# A nanobody against the ribonuclease VapC

VapC is a bacterial ribonuclease, the toxin component of a widespread family of toxin–antitoxin systems. The site examined here was largely helical, with adjoining loops, and mixed small and aliphatic side chains with acidic groups and several arginines. The binder was a nanobody of 123 residues.

Target sequence: MLVIDASALVLAVVDTTSRGAAVRQQLLSGVAAPHLVDAECGQALRGLVHRGVLPADRAATSLAAARDLVVQRYPVAPLQSRAWELRDNLSFYNATYVALAEVLDARLLTADRRLATAPGPECPIDLA

Starting nanobody: QVQLVESGGGLVQAGGSLRLSCAASGRTDSILAMGWFRQAPGKERESVAAILVVADLTHYADSVKGRFTISRDNSKNTVYLQMNSLKPEDTAVYYCAAYLIDGDKHNDDPDYWGQGTQVTVSS

Residues are numbered sequentially along each chain, not by an antibody convention. All structures, and all gains, losses and neutral effects, were computational estimates rather than measurements. In each round a script made one change to the working design, the best sequence so far, and the variant was compared with it.

## The binder loops and the helical face

The first round introduced Leu52 to Arg in CDR2, and predicted binding declined steeply. The leucine had rested against target Val53, whereas the arginine variant could not be placed on the target with confidence. A long, charged side chain was probably a poor fit for this nonpolar contact. Leu52 stayed.

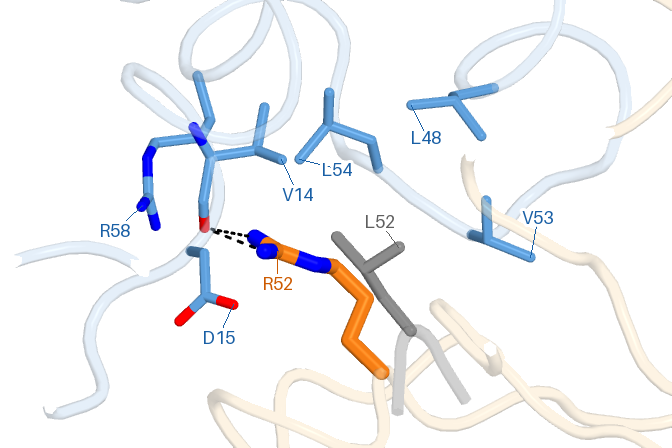
Binder Leu52 to Arg near target Leu48, Val53 and Leu54, with the old side chain in gray, the new one in orange and target residues in blue. In every panel, a dashed line is a polar contact in that particular model; a bond that most other predictions lack is treated as absent in the text.

Lys105 to Trp, in CDR3, yielded a binder predicted to grip the target much more firmly. The lysine had formed a salt bridge with target Glu40 and a backbone hydrogen bond with Gln43. Tryptophan gave up the bridge, kept the hydrogen bond and settled against Ala44. Binder Ile101 also gained contact with target Ser7 and Ala111, while binder Arg27 no longer lay close to the like-charged target Arg113. Covering the helix with a broad ring was apparently worth more than the ion pair, and Trp105 entered the working design.

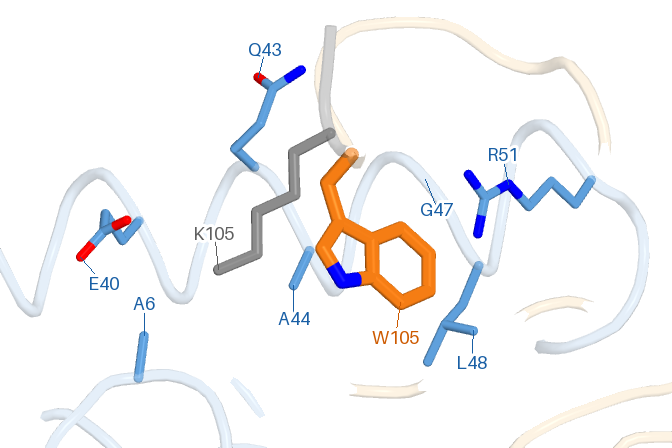
Binder Lys105 to Trp among target Ala6, Glu40, Gln43 and Ala44.

The Met34 to Tyr variant, altered in CDR1, was expected to bind about as well as the working design. Neither side chain made lasting contact with the target. Binder Leu32 and Val54 lost touch with target Leu48 and Val14, respectively, at no evident net cost. Met34 was retained.

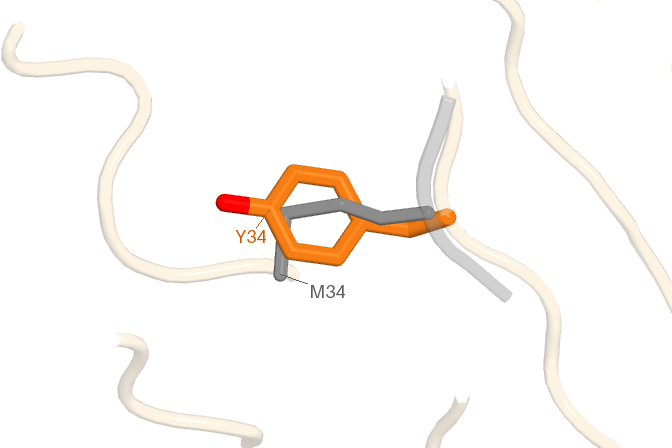
Binder Met34 to Tyr, with no target residue near enough to be drawn.

Against the working design, Asp104 to Gly in CDR3 was predicted to bind worse. The aspartate had shared a backbone hydrogen bond with target Arg51, and the glycine held no persistent contact. Glycine allows a wider range of backbone angles, so the loop may have become less able to hold its binding shape. The change was dropped.

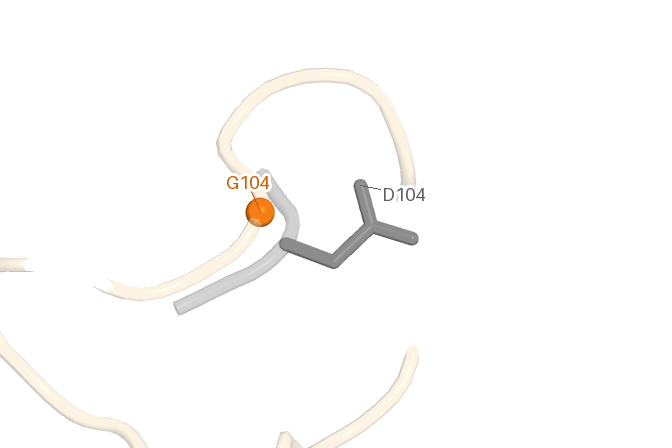
Binder Asp104 to Gly, with no target residue within drawing range.

With the neighbouring Gly103 changed to Tyr, computed affinity fell. Neither residue engaged the target consistently, although binder Arg27 again approached target Arg113. The contacts offered little explanation, but the loop may have needed a small or flexible residue here. Gly103 remained.

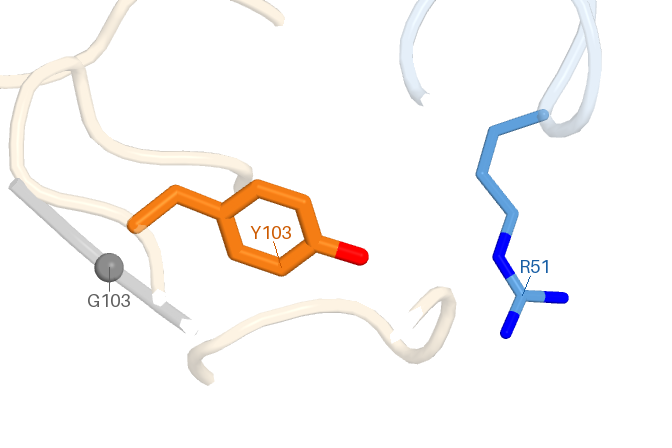
Binder Gly103 to Tyr, shown with target Arg51.

For the Leu52 to Asn variant, the modelled strength of binding shrank sharply. As with arginine, the leucine's contact with target Val53 gave way to a complex with no reliable placement. Asparagine is neutral and close to leucine in size, which suggested that the shared problem was the loss of a nonpolar side chain, beyond any effect of bulk or charge. Leucine was kept.

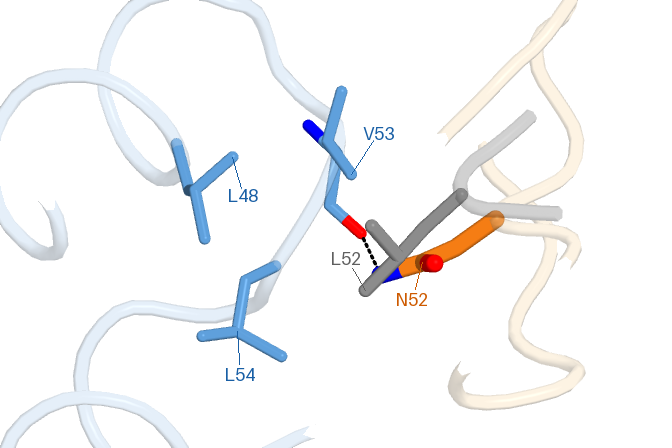
Binder Leu52 to Asn beside target Leu48, Val53 and Leu54.

## The target's arginines and their neighbours

When Asp102 to Glu was introduced into CDR3, predicted binding held steady. The aspartate had lain against the similarly charged target Asp112 while making a salt bridge and a backbone hydrogen bond with Arg114. Glutamate stayed beside Asp112 and simply leaned on Arg114. Those polar bonds therefore seemed to contribute little on balance, and Asp102 stayed.

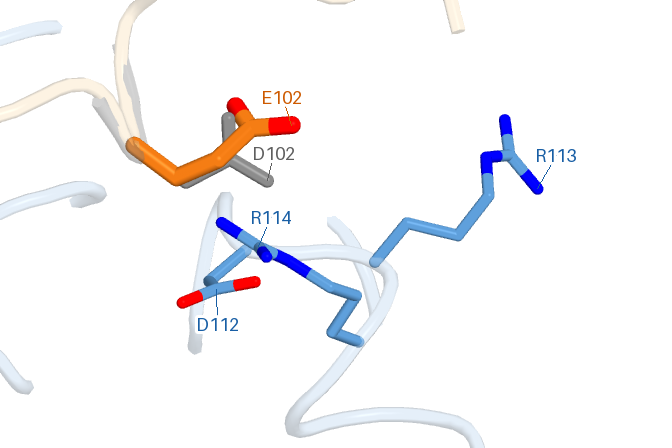
Binder Asp102 to Glu next to target Asp112, Arg113 and Arg114.

Ala33 to Glu, in CDR1, produced a binder with a far firmer predicted grip. Alanine had touched only target Val53. Glutamate preserved that contact, lay along Arg51 and formed a salt bridge with it, an arrangement suited to a side chain with a hydrocarbon stem and a charged tip.

The surroundings shifted as well. Binder Leu52 reached target Leu48, binder His59 reached Val53, and binder Asp108 gained its own salt bridge with Arg51, although binder Asn107 lost a backbone hydrogen bond to that arginine. Glu33 joined Trp105 in the working design.

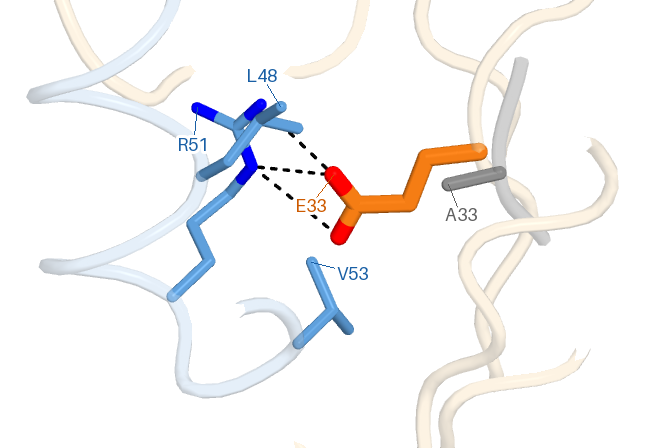
Binder Ala33 to Glu facing target Leu48, Arg51 and Val53.

The Glu33 to Phe variant was expected to bind much less avidly than this working design. The ring touched target Leu48 and Arg51 but surrendered the salt bridge and the contact with Val53. Binder Val54 and His59 also parted from target Val14 and Val53, and new contacts from binder His106 and Asp108 did not compensate. Lost charge and awkward bulk probably both mattered, and Glu33 was kept.

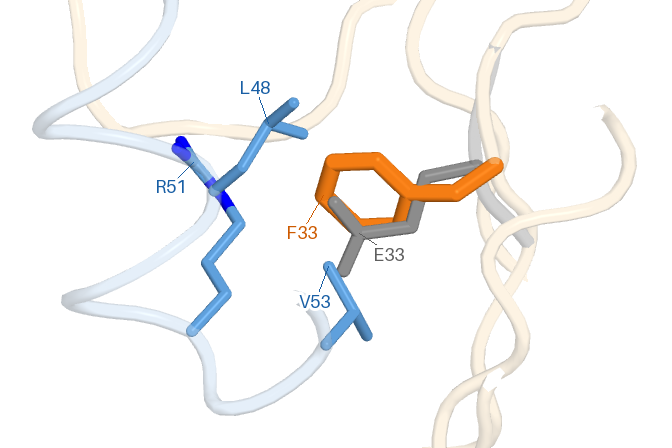
Binder Glu33 to Phe with target Leu48, Arg51 and Val53.

Compared with the working design, Asp29 to Met in CDR1 was predicted to bind about equally well. Methionine lost the aspartate's salt bridge with target Arg113, but kept the backbone hydrogen bond with Arg19 and added contact along that residue. The exchange appeared roughly even, so Asp29 remained.

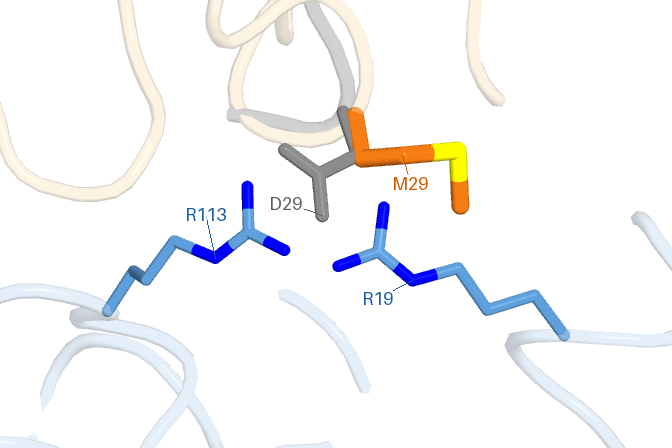
Binder Asp29 to Met near target Arg19 and Arg113.

## The first target helix and the loop beyond it

When the binder carried Ile101 to Tyr in CDR3, its computed affinity fell. Isoleucine had fitted against target Ser7, Val10 and Ala111. Tyrosine exchanged Ser7 for Leu11 and made a hydrogen bond with Asp15, while binder Arg27 and His106 gained contact with target Arg113 and Tyr93. The added contacts did not account for the decline; a compact, branched side chain may simply have fitted better. Ile101 stayed.

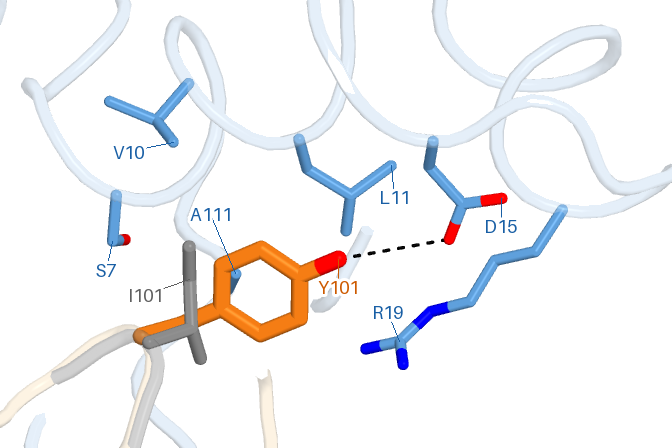
Binder Ile101 to Tyr among target Ser7, Val10, Leu11, Asp15 and Ala111.

For Val54 to Ile, in CDR2, the modelled strength of binding persisted. Both residues lay against target Val14 and Asp15 and made the same backbone hydrogen bonds with Thr16. The extra carbon seemed to be accommodated without adding anything useful, and valine was retained.

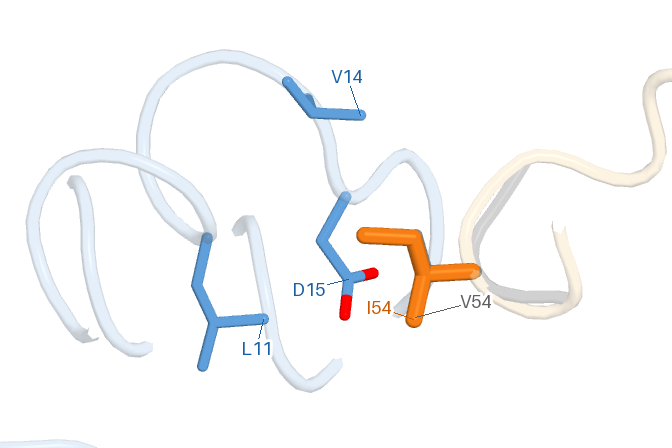
Binder Val54 to Ile beside target Leu11, Val14 and Asp15.

When Val54 was instead changed to Tyr, predicted binding declined. The bonds to target Thr16 and the contact with Asp15 survived, and tyrosine added a contact with Thr17 and a hydrogen bond with Arg19. It left Val14, however. Since valine and isoleucine both touched Val14, that nonpolar pairing was plausibly worth more than its replacements. The change was discarded.

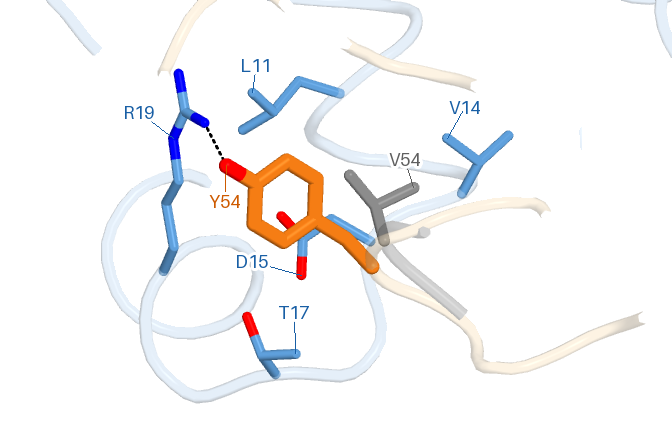
Binder Val54 to Tyr with target Val14, Asp15, Thr17 and Arg19.

## The surfaces around target Arg51 and Arg114

Glu33 to Ile gave a binder predicted to hold the target less firmly. Isoleucine kept contact with target Arg51 and Val53 and added Leu48, but could not form the salt bridge. Binder Leu52 and His59 lost the contacts that had arrived with glutamate, and binder Trp105 moved from target Ala6 toward Gly47, Leu48 and Arg51. Alanine, phenylalanine and isoleucine had each fallen short of glutamate, which pointed to the value of its charge. Glu33 stayed.

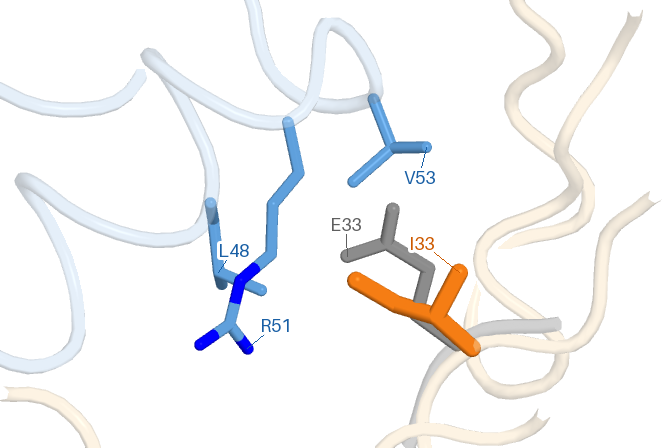
Binder Glu33 to Ile against target Leu48, Arg51 and Val53.

The Tyr99 to Ile variant, in CDR3, was expected to bind less avidly than the working design. Both side chains touched target Arg51. With isoleucine, however, binder Asp108 traded its salt bridge with Arg51 for one with target Arg46, plus a backbone hydrogen bond with Arg51, and binder Leu52 left target Leu48. A flat ring may have supported the arginine better than a branched chain. Tyr99 was kept.

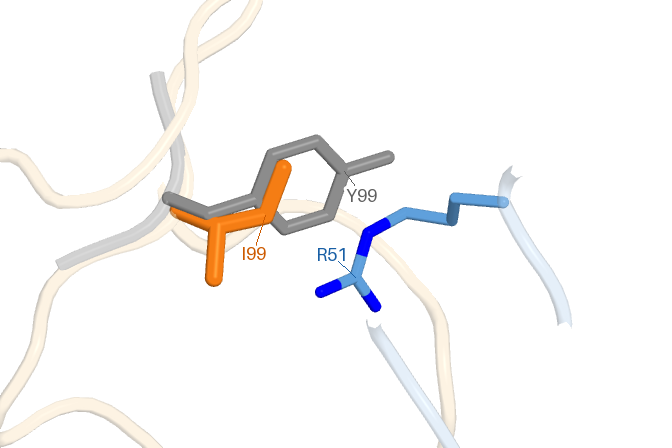
Binder Tyr99 to Ile beside target Arg51.

Relative to the working design, Arg27 to Pro in CDR1 was predicted to bind about as well. The arginine had rested against target Arg114, bringing positive charges together, whereas proline had no lasting partner on the target. Relief of repulsion may have offset the lost contact, or neither may have mattered much. Arg27 remained.

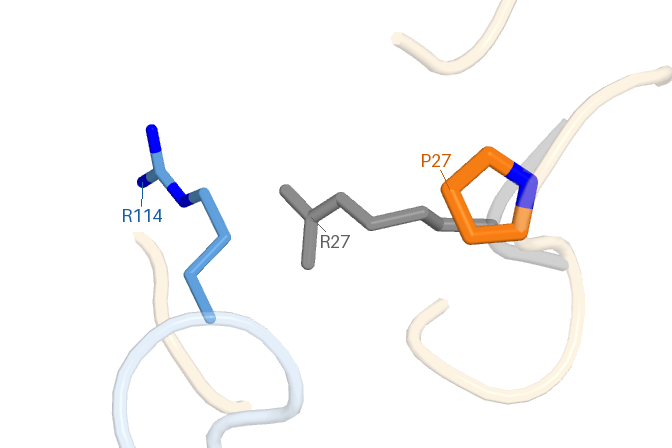
Binder Arg27 to Pro near target Arg114.

With Tyr99 changed to Asp, computed affinity fell steeply. Aspartate replaced the ring's contact with target Arg51 by a salt bridge. Meanwhile binder Trp105 shifted from target Ala6, Val10 and Glu40 toward Gln43, Gly47 and Leu48. Binder Glu33 and Asp108 already paired with Arg51 in the working design, so another acid may have crowded like charges together while removing the ring's support. The change was not adopted.

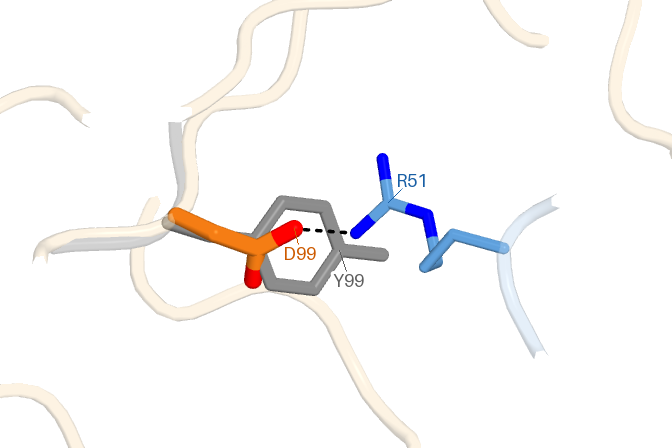
Binder Tyr99 to Asp facing target Arg51.

For the Tyr99 to Phe variant, the modelled strength of binding was essentially unchanged. Phenylalanine lay against target Arg51 as tyrosine had. Together with the isoleucine and aspartate results, this suggested that the aromatic ring mattered and the hydroxyl was dispensable. Tyr99 stayed in place.

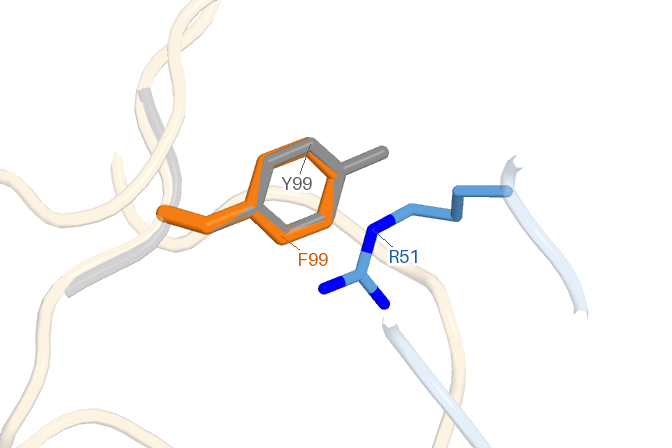
Binder Tyr99 to Phe alongside target Arg51.

## The interface as a whole

The best design carried Lys105 to Trp and Ala33 to Glu. It was predicted to bind far better than the starting nanobody, with a confidently modelled interface.

Final nanobody: QVQLVESGGGLVQAGGSLRLSCAASGRTDSILEMGWFRQAPGKERESVAAILVVADLTHYADSVKGRFTISRDNSKNTVYLQMNSLKPEDTAVYYCAAYLIDGDWHNDDPDYWGQGTQVTVSS

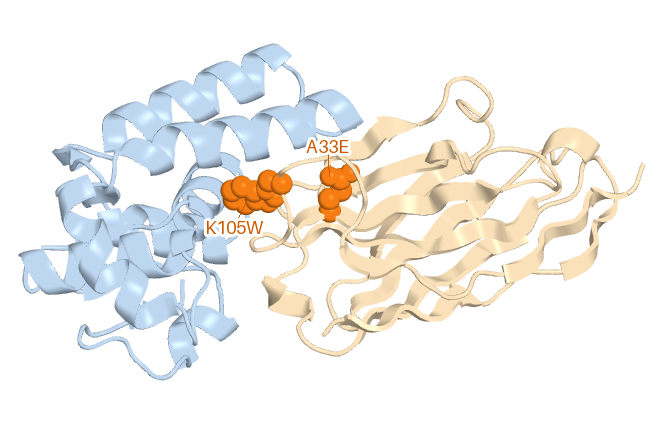
The final complex, with the target in pale blue, the binder in pale orange and the changed side chains, Glu33 and Trp105, as orange spheres.

The predictions favored a broad ring at binder position 105, where tryptophan covered target Ala6, Val10, Glu40 and Ala44. Around target Arg51 they favored complementary roles: glutamate at binder position 33 for charge pairing, accompanied by Asp108, and tyrosine or phenylalanine at position 99 for a flat supporting surface.

Aliphatic side chains were preferred at the other sensitive contacts. Binder Leu52 suited target Leu48 and Val53, valine or isoleucine at position 54 suited Val14, and Ile101 suited Ser7, Val10 and Ala111. Within CDR3, Gly103 and Asp104 were better left alone, possibly for the sake of loop shape. Positions 27, 29, 34 and 102 each tolerated the one substitution tried, without predicted gain.

The predictions disfavored polar or charged replacements for Leu52, nonpolar residues at 33, loss of the ring at 99, and tyrosine at 54, 101 or 103. A new salt bridge or hydrogen bond was no guarantee of stronger predicted binding, and seemed to help only where the surrounding fit was preserved.